# Side-chain swaps in a minibinder against a NAC domain-containing protein

The target was a NAC domain-containing protein from Apioideae.

Target sequence: MEQESGQSSCLYQINPGFHFQPTALEVIVHYLQTKILKLPYYTGLINEHVDLYRNVTPDQLKGSAIIHRDEFMYFFTQVTRKYLNGKKYSRIVVDDQGNSLGYWKASQKGTEIKGVNGVPIGVETHLVYYNIKKRKTSWLMVEYKLVDNPYDKTNTEWTICKIYEGGRTNHEGDADTW

Starting binder: MSEEERNKEIMREVIKGALERLKYEGYELDVEVFEKDGELYFEISQQNEAAERLLTLLAPFEIRRVN

The predicted pose of the binder on its target:
Amino acid sequence: MEQESGQSSCLYQINPGFHFQPTALEVIVHYLQTKILKLPYYTGLINEHVDLYRNVTPDQLKGSAIIHRDEFMYFFTQVTRKYLNGKKYSRIVVDDQGNSLGYWKASQKGTEIKGVNGVPIGVETHLVYYNIKKRKTSWLMVEYKLVDNPYDKTNTEWTICKIYEGGRTNHEGDADTW
Amino acid sequence: MSEEERNKEIMREVIKGALERLKYEGYELDVEVFEKDGELYFEISQQNEAAERLLTLLAPFEIRRVN
């Protein structure tokens, strides 16, 4: 009678209430670089079918998260630089006639995201949406882009944008004025 | 389809895509995906570089080892 020795197979459970919660580094390396380099991957958790800067306001995106009830919606979208050699971007949302529907404004300077070797590989920028009346809304974006992308040949570049609606605690000061 | 069943279907696609990425990167790894008592699991018979790479690819999701 031989006793079965312990085989060290590893069993993993997928949390049934799981959320898609990538870190900034995971967004850049697993999804953004993967898209730009056209590597095999499942990207269905990141929406590739919406141009965030054309014909859509953030309130119209509500319910677009692939994981139902997640508050974060993820998009692949292209952003355009304001000036050919600058680092400022045009984030105006326009209709088909070029009229402004609103715009995304950086709330602070972008933060470099460093790879495992300590070299900057991406930039994380936090933005707030301003509506057509130029009033600050509760809609927030985190924009991820590459620091130096050898495949970016124009004034546009691919980004991944996490969009969500801030709660009352995110803009407590705004409640005093509204 | 219930929200839990939809999430499990999505996760099966995520695991399948991660395994395709592993193969593209030159790894070979056998993974069994199965459901038990309504919960989705995957099992890896070896702890090697390929297994670690798979877990890195799945890190954006809440996955926990149960043994």
């Amino acid at each position: 009678m031989e006793q079965e020795s312990g085989q060290s197979s590893c069993l993993y459970q997928i949390n049934p209430g799981f959320h898609f919660q990538p870190t900034a580094l995971e967004v850049i390396v697993h999804y953004l670089q993967t898209k730009i380099l056209k590597l095999p991957y499942y990207t269905g958790l990141i929406n590739e079918h919406v141009d965030l800067y054309r014909n859509v306001t953030p309130d119209q995106l509500k319910g677009s998260a692939i994981i139902h009830r997640d508050e974060f919606m993820y998009f692949f979208t292209q952003v355009t630089r304001k000036y050919l050699n600058g680092k400022k971007y045009s984030r105006i949302v326009v209709d088909d006639q070029g009229n402004s529907l609103g715009y995304w404004k950086a709330s602070q300077k972008g933060t470099e995201i460093k790879g495992v070797n300590g070299v900057p590989i991406g930039v994380e920028t936090h933005l707030v949406y301003y509506n057509i009346k130029k009033r600050k809304t509760s809609w927030l974006m985190v924009e991820y882009k590459l620091v130096d992308n050898p495949y970016d040949k124009t004034n546009t570049e691919w980004t991944i944008c996490k969009i969500y609606e801030g709660g009352r605690t995110n803009h407590e000061g705004d409640a005093d004025t509204w | 389809m219930s929200e839990e069943e939809r999430n499990k279907e999505i996760m099966r696609e995520v695991i399948k895509g991660a395994l395709e990425r592993l193969k593209y990167e030159g790894y070979e790894l056998d993974v069994e995906v199965f459901e038990k008592d309504g919960e989705l699991y995957f099992e890896i018979s070896q702890q090697n570089e390929a297994a670690e790479r798979l877990l890195t690819l799945l890190a954006p999701f809440e996955i926990r080892r149960v043994n």

Nothing was measured in the laboratory: all structures and outcomes were computational predictions.

## Trial 1: N7L+R21E+Y41Q+F42H

Computationally, the binder carrying N7L+R21E+Y41Q+F42H bound far less favorably than its parent, the starting design. No reliable pose emerged. In the parent's first helix, N7 lay against target F18, while R21 hydrogen-bonded to target T34 and packed on L39 and P40. Binder Y41 and F42, in the second strand, covered target L11 through I14. Charge reversal and the loss of aromatic packing were both plausible causes.

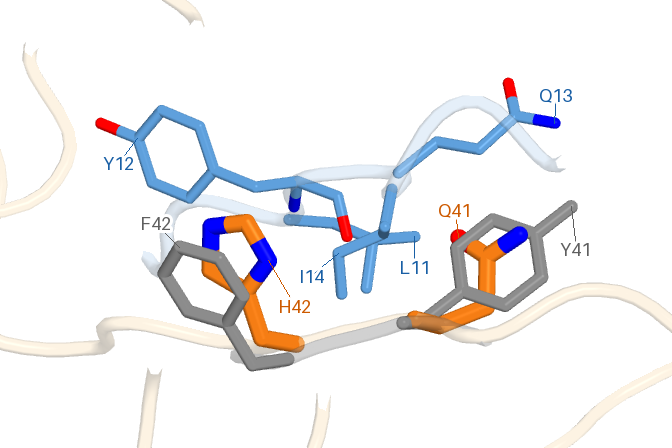
Binder swaps F42H and Y41Q, overlaid on the parent's pose beside target L11, Y12, Q13 and I14, with old side chains gray, new ones orange and target residues blue. Here and below, any dashes link polar atoms that lie close in one sampled model; the text goes by what most predictions agree on, which may be fewer bonds.

## Trial 2: P60L+F61W

The predicted effect of P60L+F61W was strongly unfavorable for binding. Binder P60, in the loop after the second helix, had touched target F20, P22 and E26 and made a backbone hydrogen bond with Q21. Leucine gained target Y31 but lost F20 and Q21. W61 kept target F18 and L45 but also lost F20, suggesting that the larger pair fitted this patch poorly.

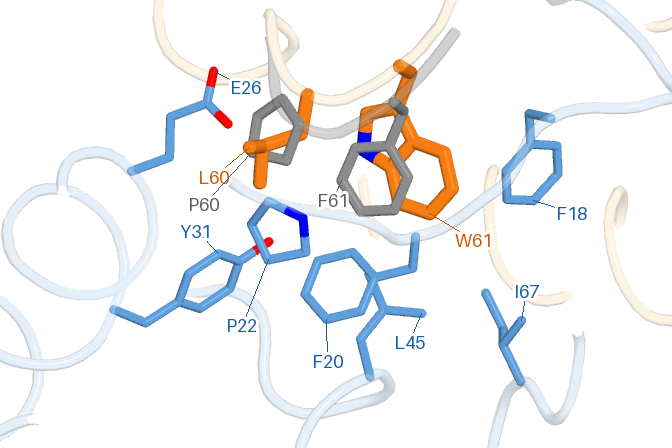
Binder swaps P60L and F61W near target F18, F20, P22, E26, Y31 and L45.

## Trial 3: E62D

The computed binding verdict for E62D was steady, and the parent was retained. The shorter acid in this binder loop lost hydrogen bonding to target N15 and only grazed Q13, F18 and H19. Elsewhere, binder V14 gained packing on target L45, and binder R21 bonded to the backbone of target P40. Either these gains compensated or the N15 interaction mattered little.

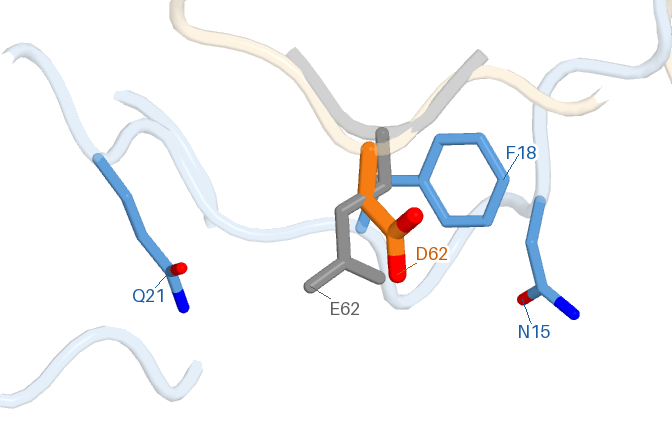
Binder swap E62D near target N15, F18 and Q21.

## Trial 4: E20I+L55W

Checked in silico, E20I+L55W looked like a major downgrade. Position 20, in the binder's first helix, only brushed target P40 with either side chain. In the second helix, W55 packed on target Y12 as leucine had, while binder E62 lost a hydrogen bond to target N15. The bulky indole may have crowded its surroundings, but the contacts did not explain so large a drop.

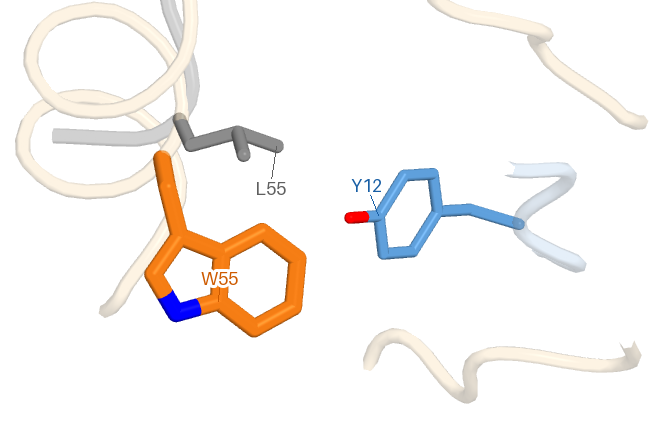
Binder swap L55W beside target Y12.

## Trial 5: Q47M

The Q47M variant was predicted to be better able to bind the target and became the parent. In the loop after the binder's second strand, glutamine had packed on target C10. Methionine kept that contact and reached target Y12, and binder R21 gained a bond to the backbone of target P40. A flexible, nonpolar chain probably suited the cysteine and aromatic ring better than an amide did.

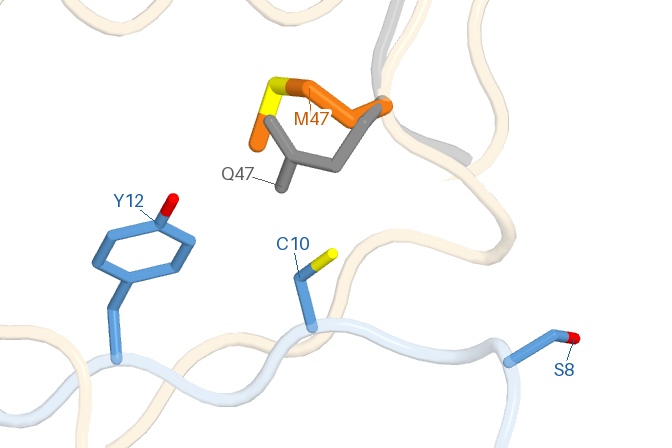
Binder swap Q47M near target S8, C10 and Y12.

## Trial 6: E20L+R21K

In the model, the binder carrying E20L+R21K bound much less favorably than the parent. L20 gained packing on target P40, but K21 merely grazed target H30 and T34, giving up arginine's hydrogen bonds and its packing on L39 and P40. Binder L57 also lost its hold on target Y41. Positive charge alone appeared insufficient, perhaps because lysine lacks arginine's broad hydrogen-bonding group, although E20L may have contributed.

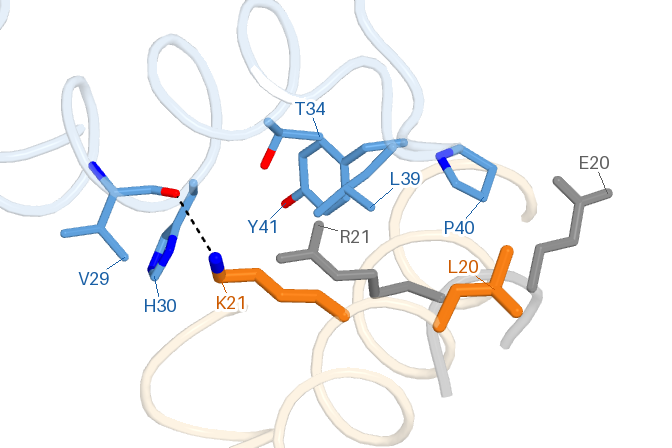
Binder swaps R21K and E20L near target H30, T34, L39, P40 and Y41.

## Trial 7: R6K+I10T+E20D+I63H

The modelled effect of R6K+I10T+E20D+I63H on binding was very unfavorable. In the binder's first helix, K6 lost arginine's hydrogen bond to the backbone of target I66, T10 touched target I67 instead of L45, and D20 had no lasting contact. H63, in the third strand, gained packing on target Y12 and I14. Placing more polar residues against hydrophobic surfaces may have been costly, but no swap was isolated.

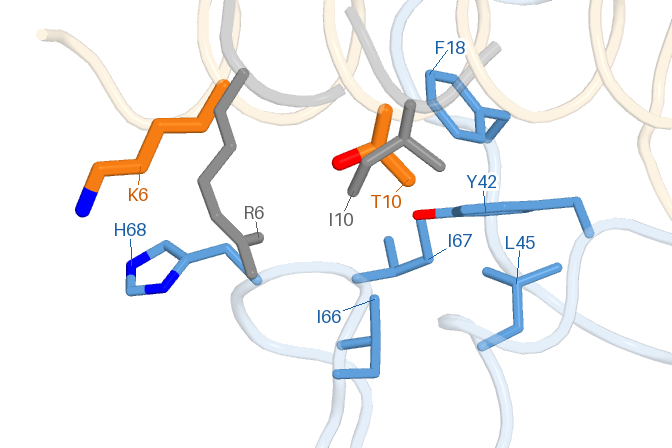
Binder swaps I10T and R6K near target L45, I66, I67 and H68.

## Trial 8: I15M+A59S

The predicted binding verdict for I15M+A59S was an improvement, and both swaps were carried forward. In the binder's second helix, A59 had scarcely reached target E26, whereas serine hydrogen-bonded to it. Binder T56 also gained a backbone hydrogen bond to target H30. M15, in the first helix, lost isoleucine's packing on target I14. A small hydroxyl facing a carboxylate offered a plausible explanation, though serine was not tested alone.

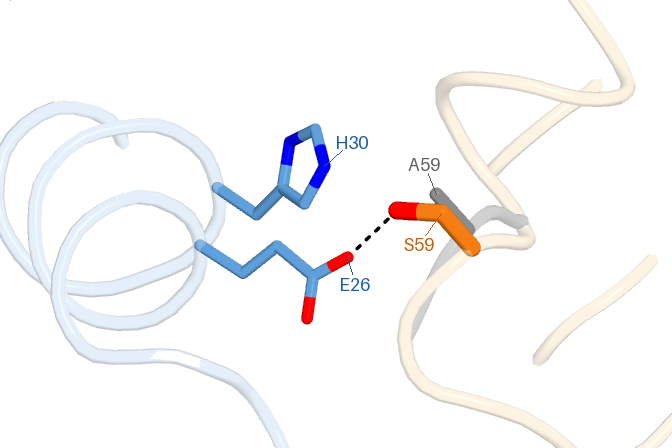
Binder swap A59S beside target E26 and H30.

## Trial 9: M11A+S59N

In silico, M11A+S59N looked like a severe downgrade. Binder M11 had extended from the first helix to target I14 and F18, and alanine retained only F18. N59 preserved the hydrogen bond to target E26 and added packing there. The contacts therefore pointed toward lost hydrophobic coverage at position 11, without clearing the larger asparagine.

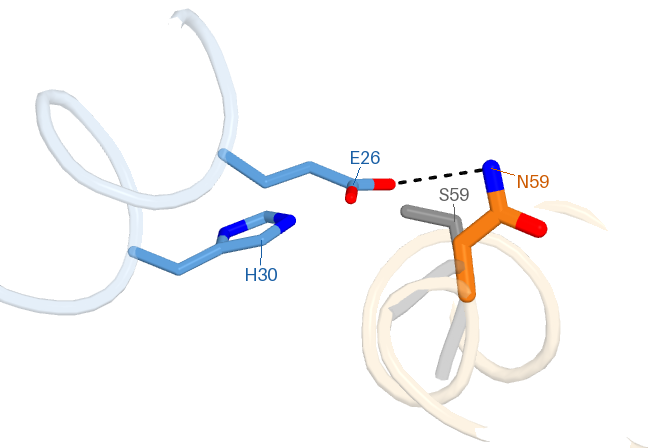
Binder swap S59N beside target E26 and H30.

## Trial 10: P60K

The P60K variant was expected to be far less able to bind. Lysine still packed on target E26 but exchanged H30 for Y31. The hydrogen bonds from binder T56 to target H30 and from binder S59 to target E26 disappeared. Consistent with the earlier leucine variant, this suggested that proline's compact, rigid ring positioned the loop and the adjoining helix.

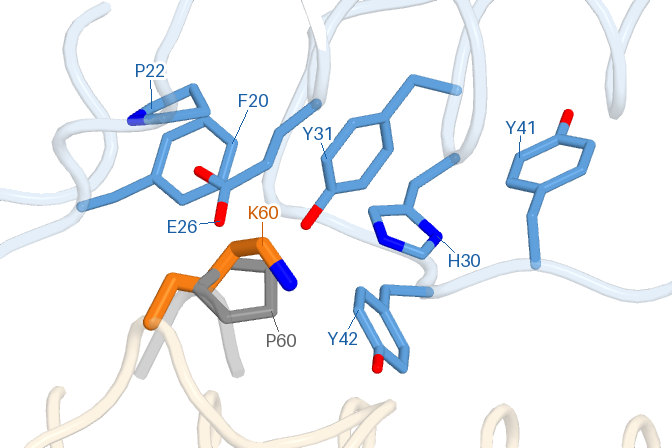
Binder swap P60K near target F20, P22, E26, H30 and Y31.

## Trial 11: E39N+Q46E+M47Q+S59A

Computationally, the binder carrying E39N+Q46E+M47Q+S59A bound less favorably than the parent. N39, in the second strand, lost packing on target P16, while loop position 46 stayed at the fringe of target S8. Q47 still touched target C10. A59 could not hydrogen-bond to target E26, and binder T56 and P60 lost their contacts with target H30. The decline was consistent with undoing swaps from earlier gains, although E39N and Q46E could have contributed.

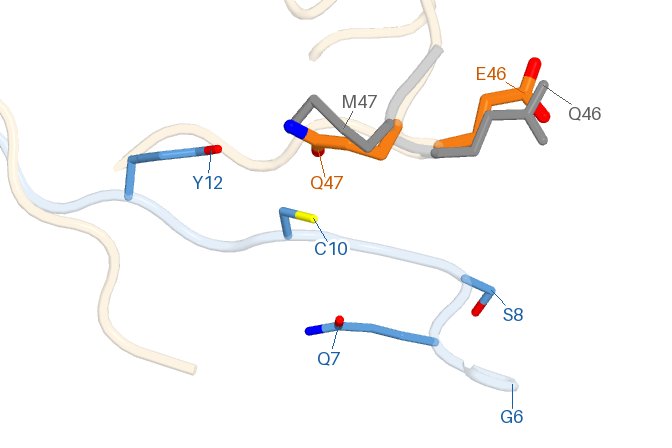
Binder swaps M47Q and Q46E near target Q7, S8, C10 and Y12.

## Trial 12: Q46M+F61E

The computed effect of Q46M+F61E was highly unfavorable for binding. The variant could not be placed on the target with confidence. In the parent, binder Q46 had hardly touched target S8, whereas F61 had nestled among target F18, F20 and L45. A carboxylate would be poorly accommodated in that hydrophobic patch, making F61E the likelier cause.

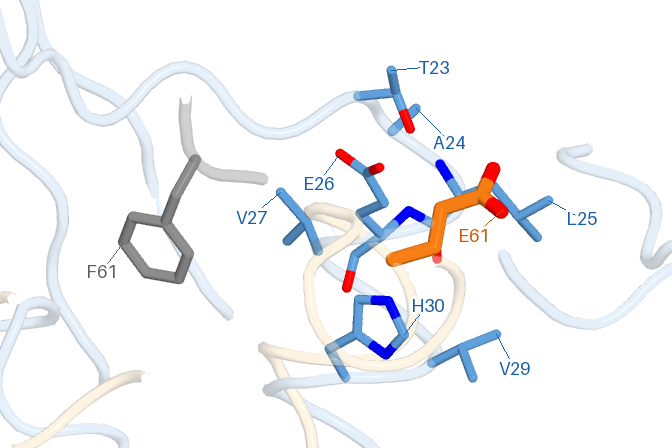
Binder swap F61E, overlaid on the parent's pose, with target T23, A24, L25, E26, V27, V29 and H30.

## Trial 13: M11G

For M11G, the predicted binding verdict was sharply worse. Glycine kept none of methionine's packing on target I14 and F18, and the binder's T56 and P60 lost contact with target H30 and E26, respectively. This single swap showed that the prediction depended on position 11. Lost hydrophobic packing would also fit the alanine result, and glycine may additionally have weakened the helix.

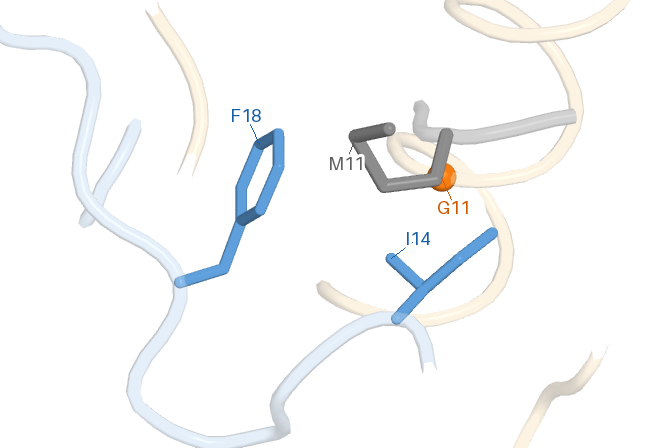
Binder swap M11G beside target I14 and F18.

## Trial 14: E3I+M11E+E43D+V66F

Checked computationally, E3I+M11E+E43D+V66F looked like a large downgrade. I3, at the start of the binder's first helix, kept contact with target H68. E11 left target I14 and F18 for P16, and D43, in the second strand, lost its hydrogen bond to target S9. Near the C-terminus, F66 extended its packing from target L11 to Y12 and Q13. The result again fitted a need for a sizeable nonpolar residue at position 11, though the other swaps confounded it.

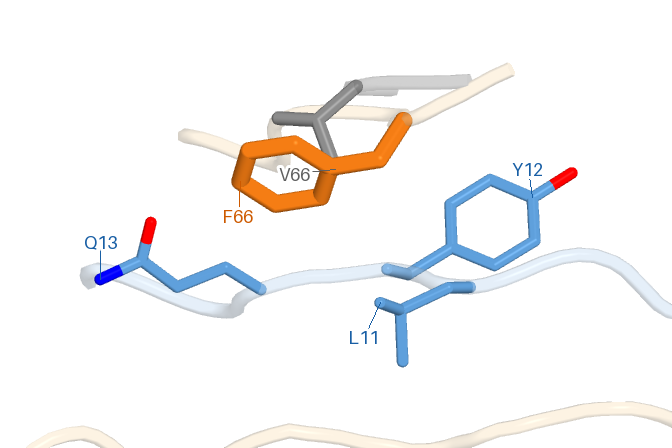
Binder swap V66F beside target L11, Y12 and Q13.

## Trial 15: E3N+F42L+I44N+F61Y

The E3N+F42L+I44N+F61Y variant was predicted to be much less able to bind. N3 added a hydrogen bond to target H68, and Y61 kept phenylalanine's partners. In the binder's second strand, L42 and N44 maintained backbone pairing with target Y12 and C10, respectively, but neither packed on Y12 any longer. Strand pairing alone thus seemed insufficient, although burying the Y61 hydroxyl might also have carried a penalty.

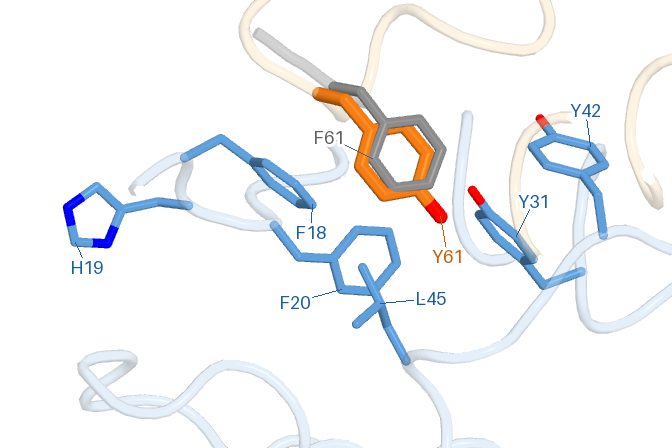
Binder swap F61Y near target F18, F20, Y31, Y42 and L45.

## Trial 16: Q46E+M47I+E62D+V66Q

In the model, the binder carrying Q46E+M47I+E62D+V66Q bound more favorably than the parent, and all four swaps were kept. E46 remained peripheral, and I47 preserved nonpolar packing on target C10. D62 formed backbone hydrogen bonds with target N15, which E62 had only grazed in this parent. Q66 kept its backbone pairing with target L11 and extended its packing to Y12 and Q13. Binder F61 exchanged target F18 for N15.

Closer contact along the target strand may have produced the gain, but no single swap could be credited. E62D had been neutral alone, and Q46E had also appeared in a weaker variant.

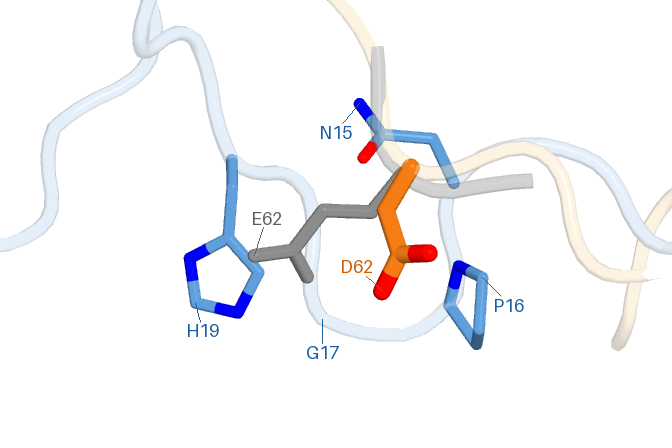
Binder swap E62D near target N15, P16, G17 and H19.

## Final design and target preferences

The best design came from trial 16 and differed from the start by I15M+Q46E+Q47I+A59S+E62D+V66Q. It was predicted to bind far better than the starting binder, with a confidently modelled interface.

Final binder: MSEEERNKEIMREVMKGALERLKYEGYELDVEVFEKDGELYFEISEINEAAERLLTLLSPFDIRRQN

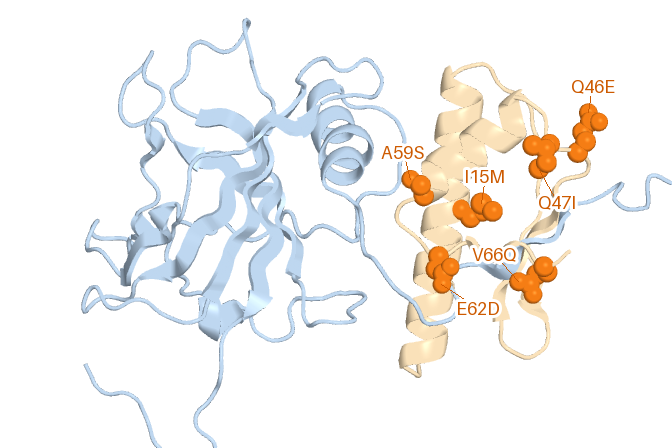
The final complex, with the target pale blue, the binder pale orange and side chains that differ from the start shown as orange spheres.

The predictions favored a binder that paired with both edges of the target's C10–I14 strand, through binder L40, F42 and I44 on one side and R64 and Q66 on the other. They also favored hydrophobic cover for that strand, with F42, I44 and L55 against target Y12, methionine or isoleucine at position 47 against target C10, and the long M11 side chain across target I14 and F18.

Beyond the strand, the preferred designs kept a rigid P60 beside target E26 and H30, and an aromatic F61 against target F20 and L45. Polar groups fitted where they had partners: the small S59 hydroxyl at target E26 and H30, and R21 at target T34 and the P40 backbone.

The clearest changes to avoid were removing the side chain at binder position 11 and replacing P60 with lysine, each strongly disfavored alone. Evidence from combined swaps also argued against replacing R21, enlarging L55, placing charge at positions 11 or 61, and stripping the packing around target Y12.